# Nanobody substitutions against the anti-sigma F factor antagonist

Target, the anti-sigma F factor antagonist from Bacillota: MWLEKKGEALIVRLEGELDHHYASKIKDGIDGAIMVGDVRKIIFDFSRVVFMDSSGIGTIIGRYKLMQAVGGSVCAFGMSKRLNKIIAMSGILKIITIYKTEQEATGGCG

Starting nanobody (VHH): QVQLVESGGGLVQAEGSLRLSCLVSGDIIFDGIAGWYRQAPGKQREFVARITSSGRTDYADSVRGRFTISKDNSKKTLYLQMGSLQPEDTAVYYCRLLADGDYWGQGTQVTVSS

A model of the two together, with the target as the first chain:
Amino acid sequence: MWLEKKGEALIVRLEGELDHHYASKIKDGIDGAIMVGDVRKIIFDFSRVVFMDSSGIGTIIGRYKLMQAVGGSVCAFGMSKRLNKIIAMSGILKIITIYKTEQEATGGCG
Amino acid sequence: QVQLVESGGGLVQAEGSLRLSCLVSGDIIFDGIAGWYRQAPGKQREFVARITSSGRTDYADSVRGRFTISKDNSKKTLYLQMGSLQPEDTAVYYCRLLADGDYWGQGTQVTVSS
């Protein structure tokens, strides 16, 4: 996992499988960045993610709710066909937009 | 319903100490960013201290080294240990939890006499 701050956007670069342990690290990293910075957008990079379980899904939804509470936005980009089925079943598409590219996400996210 | 209730405020002499508590009630896990803010008469509410669910802390420069934020997840309680209190610390102190919503307590008065 890598965090990159670009202005008020926090890019969260993910890879592999978002299980319980990885989800905990994602939450810690995001909350730490929000605490010390002026974060108004969270943009998840799913381009190297191959799977996520309920813990991974819950972390994304939980950070969406946190950002909504302060008037911020959450988006994503780079979804694979494999991940697309998981995301569609999770209900995440009802709350966040997933773009094809990072450029589209940074330009279009909230 | 989520409610935050502060306690431990009161009147204290300069250089004294107080411990504030914030009890979080309701069906919520202590997950997110919790903190303390204060508002003196005629001033805007200002940040004092905050803590993440993992235990990372941050403090306003005016209180760094004198105040310590902590939490007890089993008791759903956030604490602020205030030492070396000065008259300028006189304010209403508010507890905040940012999680699935943005929750605030009603405040507790801290008065530091010279």
């Amino acid at each position: 996992m890598w965090l990159e701050k670009k202005g008020e956007a926090l890019i969260v670069r993910l890879e592999g499988e978002l299980d319980h342990h990885y989800a905990s690290k994602i939450k810690d990293g995001i909350d730490g960045a929000i605490m010390v910075g002026d974060v108004r957008k969270i943009i998840f990079d799913f381009s190297r993610v191959v799977f996520m379980d309920s813990s991974g899904i819950g972390t994304i939804i939980g950070r969406y709710k946190l950002m909504q509470a302060v008037g911020g936005s959450v988006c994503a980009f780079g979804m694979s066909k494999r991940l697309n089925k998981i995301i569609a079943m999770s209900g995440i598409l009802k709350i966040i937009t997933i773009y094809k590219t990072e450029q589209e996400a940074t330009g279009g996210c909230g | 319903q989520v409610q935050l209730v502060e306690s431990g405020g009161g009147l204290v002499q300069a250089e004294g100490s107080l411990r504030l508590s914030c009890l979080v009630s309701g069906d919520i896990i202590f997950d997110g960013i919790a903190g303390w803010y204060r508002q003196a008469p005629g001033k805007q509410r200002e940040f004092v201290a905050r803590i993440t669910s993992s235990g990372r802390t941050d403090y306003a420069d005016s209180v760094r080294g004198r105040f310590t934020i902590s939490k007890d997840n089993s008791k759903k309680t956030l604490y602020l240990q205030m030492g070396s209190l000065q008259p300028e610390d006189t304010a209403v102190y508010y507890c905040r939890l940012l999680a699935d919503g943005d929750y605030w307590g009603q405040g507790t008065q801290v008065t530091v006499s010279s």

Numbering is sequential along each chain, not by an antibody scheme. The site is helical, with a charged patch (target K27, D28 and D31) beside a hydrophobic one (target I34, M35, L66 and V70). The nanobody's CDR1 and CDR2 meet the charges and M35, while CDR3 reaches L66 and V70.

All structures and binding outcomes here are computed predictions, not measurements. Each trial makes substitutions in the incumbent, the best design so far, and is compared with it.

## Trial 1: I33L and R50S

In CDR1, I33 touches target D31, I34 and M35. In CDR2, R50 lies against target M35 and hydrogen-bonds to its backbone.

The pair is predicted to stabilize the complex and is carried forward. L33 keeps target D31 and M35, and S50 still touches M35. The pose shifts, costing binder D31 its salt bridge to target K27. Framework Y37 takes over the backbone hydrogen bond, and framework F47 meets target M35 and V36. Removing the long arginine may let the framework approach, though neither substitution is tested alone.

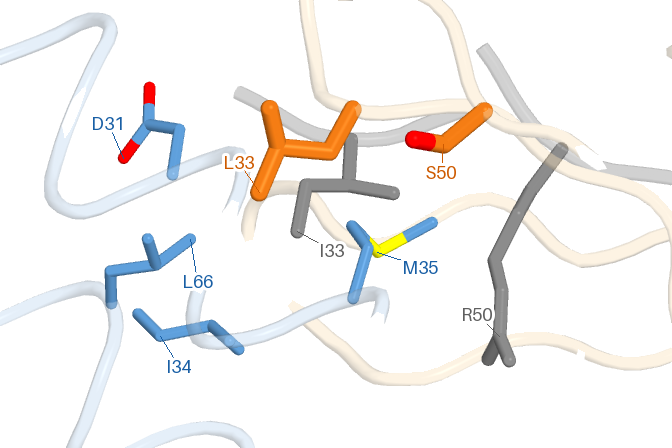
I33L and R50S with target D31, I34, M35 and L66; close-ups show old side chains in gray, new ones in orange and target residues in blue. Each close-up shows one of several predicted models, with close polar atoms joined by dashes; the discussion ignores those that don't recur across predictions.

## Trial 2: A34Y and G35P

Both CDR1 residues, A34 and G35, only graze target M35.

Together the substitutions are predicted to destabilize the complex greatly, and no reliable binding orientation emerges. Tyrosine may be too bulky here, or proline may distort the backbone.

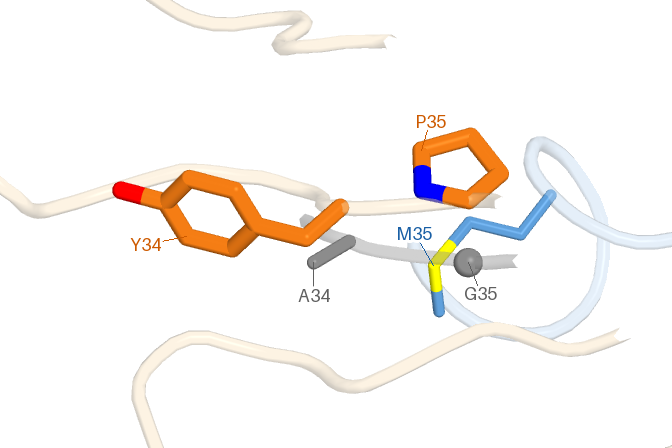
G35P and A34Y with target M35.

## Trial 3: T52Y and R96F

T52 in CDR2 hydrogen-bonds to target D28, and R96 in CDR3 rests against target M35.

A large destabilization is predicted. Y52 touches target D28 and G32 without the hydrogen bond, while F96 keeps M35. The pose moves, and Y37's hydrogen bond and F47's contacts disappear, which probably outweighs binder D31's restored salt bridge.

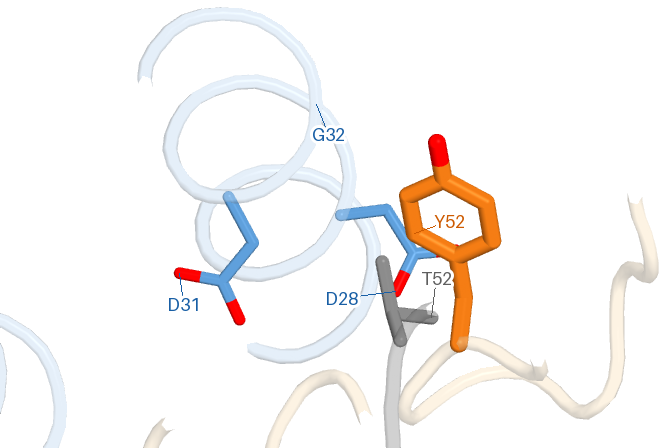
T52Y with target D28, D31 and G32.

## Trial 4: S50R and A99Y

S50 contacts target M35, while A99 in CDR3 brushes target L66 and A69.

This variant is predicted to destabilize the complex severely and cannot be placed with confidence. Arginine was accommodated in the starting pose but may crowd the shifted one; the tyrosine could equally be responsible.

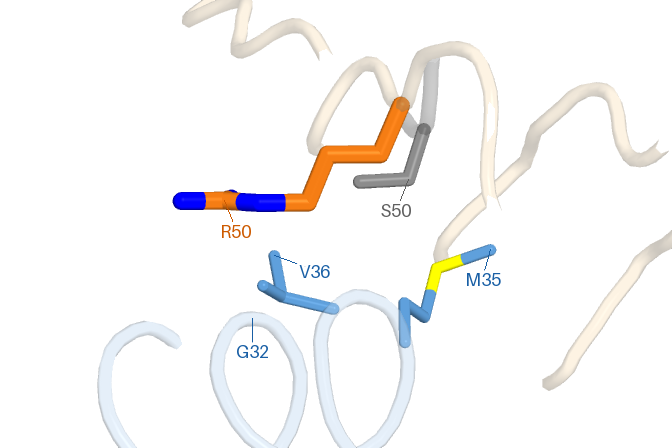
S50R with target G32, M35 and V36.

## Trial 5: L33R and R56T

L33 sits against target D31 and M35. R56 in CDR2 hydrogen-bonds to the backbone of target D28.

The complex is predicted to be much less stable. R33 touches target D31, G32 and M35 and bonds to the D28 backbone, but T56 makes no lasting contact. T52 and S53 lose their hydrogen bonds to target D28 and K27, so a loosened CDR2 is the likely cost.

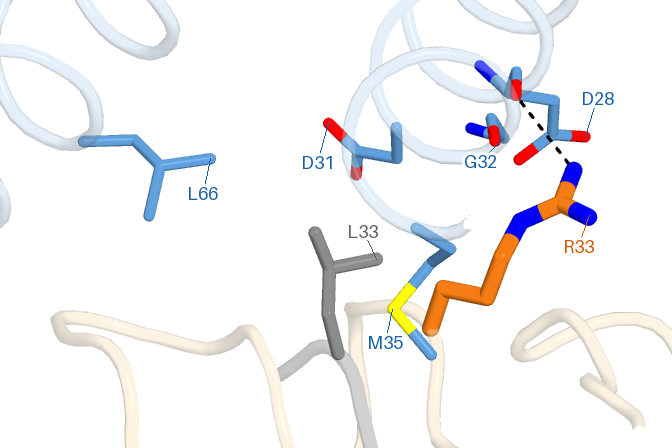
L33R with target D28, D31, G32, M35 and L66.

## Trial 6: S50W and L98W

S50 touches target M35, and L98 in CDR3 lies across target M35, L66 and V70.

The two tryptophans are predicted to destabilize the complex. W98 adds target I34 and M67 and a hydrogen bond to the L66 backbone, while W50 meets target G32 and M35. However, F47 leaves M35, and the T52 and S53 hydrogen bonds break. Bulk at position 50 may push CDR2 out of place.

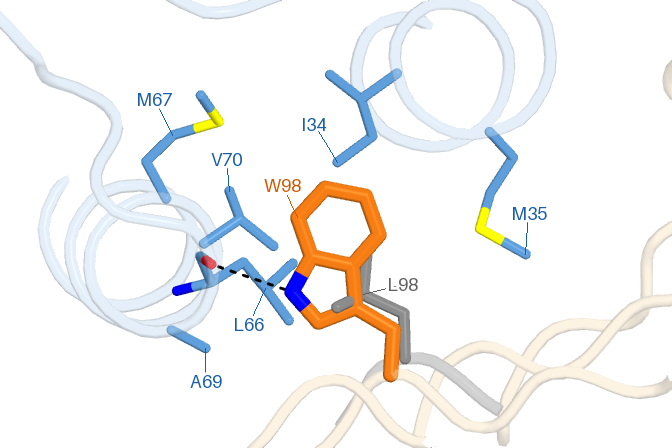
L98W with target I34, M35, L66, M67, A69 and V70.

## Trial 7: S53N and L98F

S53 in CDR2 hydrogen-bonds to target K27, and L98 contacts target M35, L66 and V70.

Here the prediction is a less stable complex. F98 adds target I34, but N53 has no consistent partner and R96 leaves target M35. The extra hydrophobic contact apparently does not repay these losses.

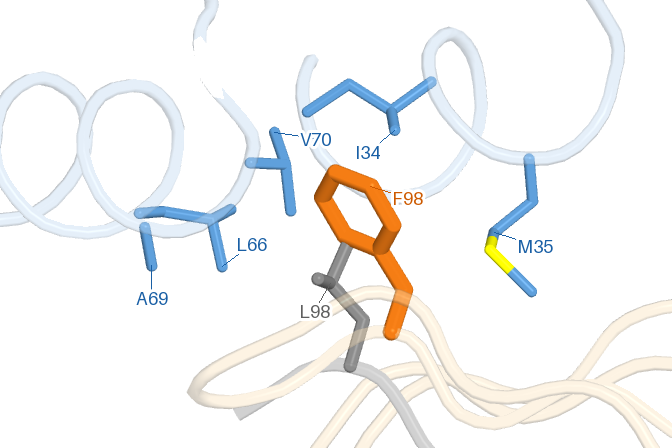
L98F with target I34, M35, L66, A69 and V70.

## Trial 8: L33F and D102P

L33 touches target D31 and M35, while D102 in CDR3 lies against target V70.

The pair is predicted to destabilize the complex sharply, leaving the nanobody's placement uncertain. The ring may fit poorly or proline may reshape CDR3, but no contacts are available to decide.

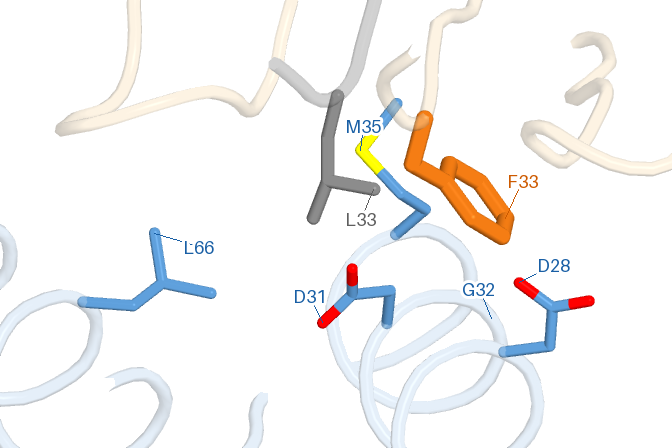
L33F with target D28, D31, G32, M35 and L66.

## Trial 9: L33I and L98S

Both leucines touch target M35, with L33 also reaching D31 and L98 reaching L66 and V70.

Predicted stability falls steeply, with no dependable pose. Isoleucine served at position 33 in the starting design, so suspicion falls more on serine, which is too small and polar to cover the hydrophobic patch.

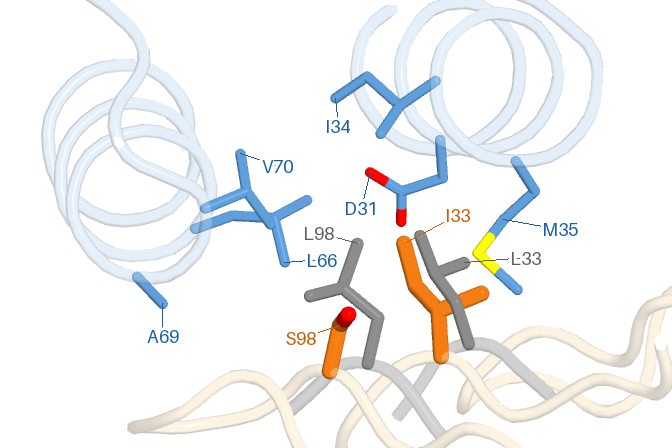
L33I and L98S with target D31, I34, M35, L66, A69 and V70.

## Trial 10: T52E and S53A

T52 and S53 hydrogen-bond to target D28 and K27, respectively.

These substitutions are predicted to destabilize the complex strongly. E52 brings a negative charge close to target D28 and D31, and A53 has no hydroxyl to offer K27. S54 also loses its bond to D28, and R96 and L98 leave target M35. Repulsion and lost hydrogen bonds probably both contribute.

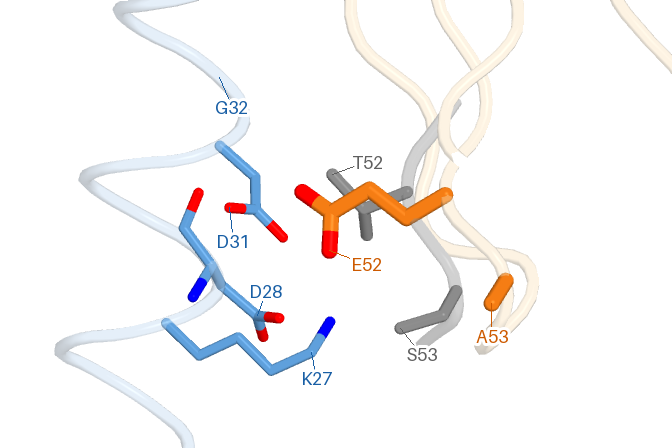
T52E and S53A with target K27, D28, D31 and G32.

## Trial 11: A34V and L98W

A34 has only glancing contact with target M35, and L98 covers target M35, L66 and V70.

The combination is predicted to stabilize the complex and becomes the incumbent. V34 still only grazes M35. W98 spans target I34, M35, L66, M67 and V70 and hydrogen-bonds to the L66 backbone. L33 gains target I34, while R96 leaves M35.

Tryptophan plausibly suits this patch because it combines a broad ring with a hydrogen-bond donor. It makes the same contacts as in trial 6, but here the CDR2 hydrogen bonds survive. Valine's share of the gain is unresolved.

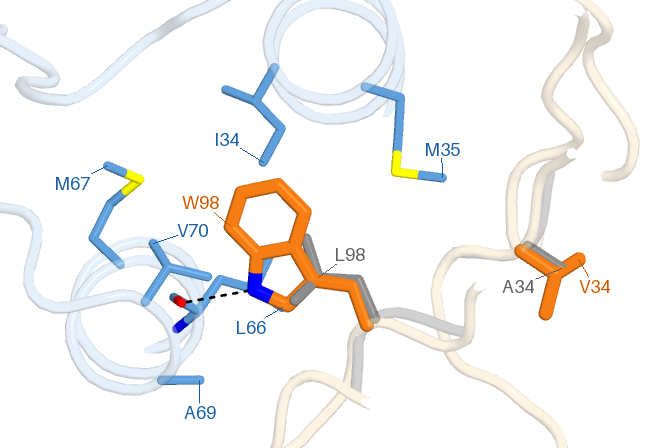
L98W and A34V with target I34, M35, L66, M67, A69 and V70.

## Trial 12: L33I and T52S

L33 now contacts target D31, I34 and M35. T52 hydrogen-bonds to target D28 and touches D31.

The pair is predicted to destabilize the complex. S52 keeps the hydrogen bond but loses target D31, I33 loses target I34, and binder D58 leaves target V36. Even these conservative substitutions seem to loosen the fit.

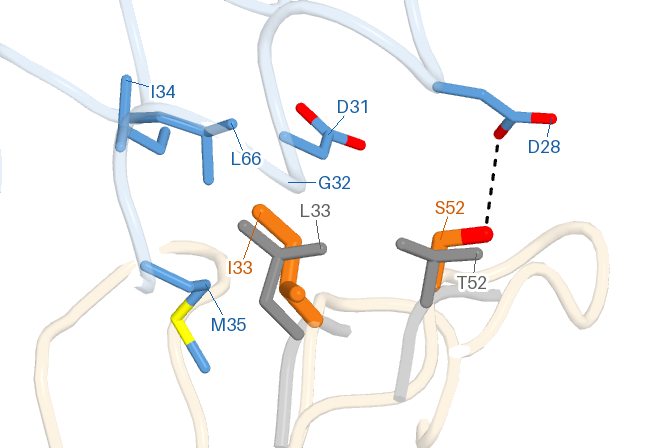
L33I and T52S with target D28, D31, G32, I34, M35 and L66.

## Trial 13: L33K and D102F

L33 lies against target D31, I34 and M35, and D102 against target V70.

A far less stable complex is predicted, without a trustworthy orientation. Lysine could in principle pair with target D31, but may sit badly beside the hydrophobic I34 and M35. The effect of F102 cannot be separated.

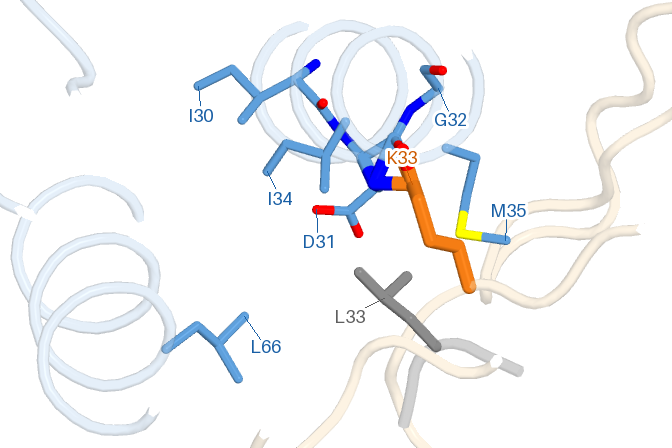
L33K with target I30, D31, G32, I34, M35 and L66.

## Trial 14: T52Y and W98F

T52 engages target D28 and D31. W98 covers the hydrophobic patch and bonds to the target L66 backbone.

This pair is predicted to destabilize the complex heavily. Y52 touches target D31 and G32 but, as in trial 3, forms no hydrogen bond to D28. F98 loses target M35, M67 and the backbone bond, for which it has no donor. Both ends of the interface appear to suffer.

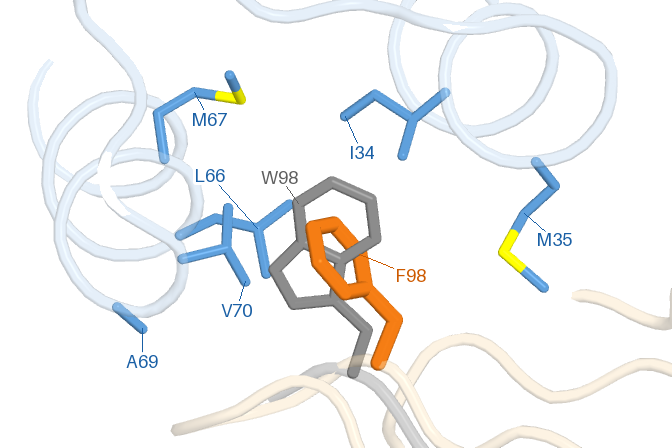
W98F with target I34, M35, L66, M67, A69 and V70.

## Trial 15: T52R and W98L

T52 hydrogen-bonds to target D28 and touches D31, while W98 contacts target I34, M35, L66, M67 and V70.

The prediction is destabilization. R52 forms a salt bridge with target D28 and bonds to its backbone, though binder R56 loses its contact there. L98 gives up target I34, M67 and the bond to L66. The new charge pair seemingly cannot make up for the smaller hydrophobic footprint.

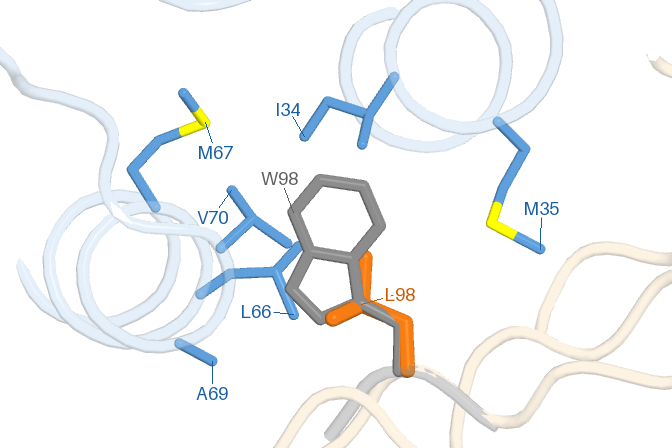
W98L with target I34, M35, L66, M67, A69 and V70.

## Trial 16: G35D and T52S

Binder G35 skims target M35, and T52 contacts target D28 and D31.

The substitutions are predicted to destabilize the complex greatly, and no credible pose is found. T52S was part of a milder loss in trial 12, which points toward the aspartate. As with proline in trial 2, this position may have trouble accepting a replacement for glycine.

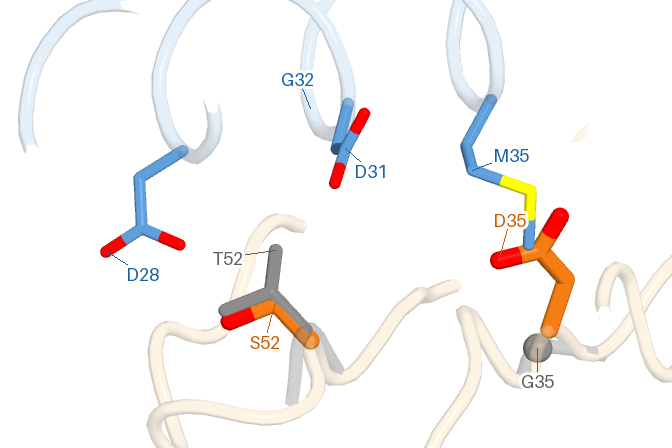
T52S and G35D with target D28, D31, G32 and M35, the variant overlaid on the incumbent's pose.

## The final design

The best design comes from trial 11 and carries I33L, A34V, R50S and L98W. Its interface is modelled with confidence, and its complex is predicted to be far more stable than the starting one.

Final nanobody: QVQLVESGGGLVQAEGSLRLSCLVSGDIIFDGLVGWYRQAPGKQREFVASITSSGRTDYADSVRGRFTISKDNSKKTLYLQMGSLQPEDTAVYYCRLWADGDYWGQGTQVTVSS

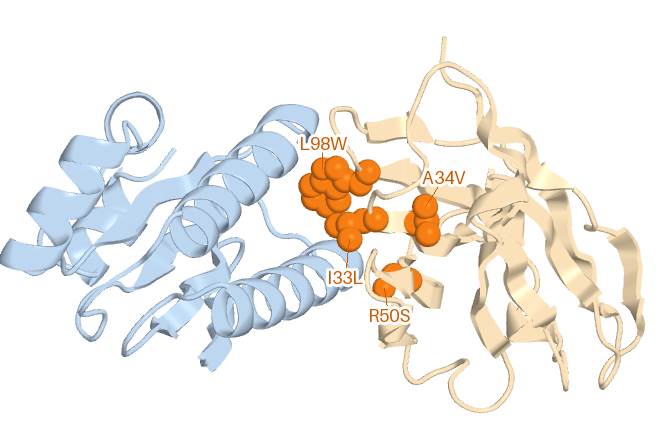
The whole final complex, with the target in pale blue, the nanobody in pale orange and side chains that differ from the start as orange spheres.

## What this target wants from a binder

The predictions favor surrounding target M35 with leucine at binder position 33, a small residue at 50, and framework Y37 and F47. At 98 they favor tryptophan, which covers the patch from target I34 to V70 and bonds to the L66 backbone. At the charged patch, they favor short hydroxyl side chains: T52 and S54 for target D28, and S53 for target K27.

Substitutions were tested in pairs, so individual warnings are inferences. The predictions disfavor bulk at 50, an aromatic or acidic residue at 52, a charged or aromatic residue at 33, a small polar residue at 98, and replacing binder G35 or D102. Added contacts tend not to pay when they cost CDR2 its hydrogen bonds.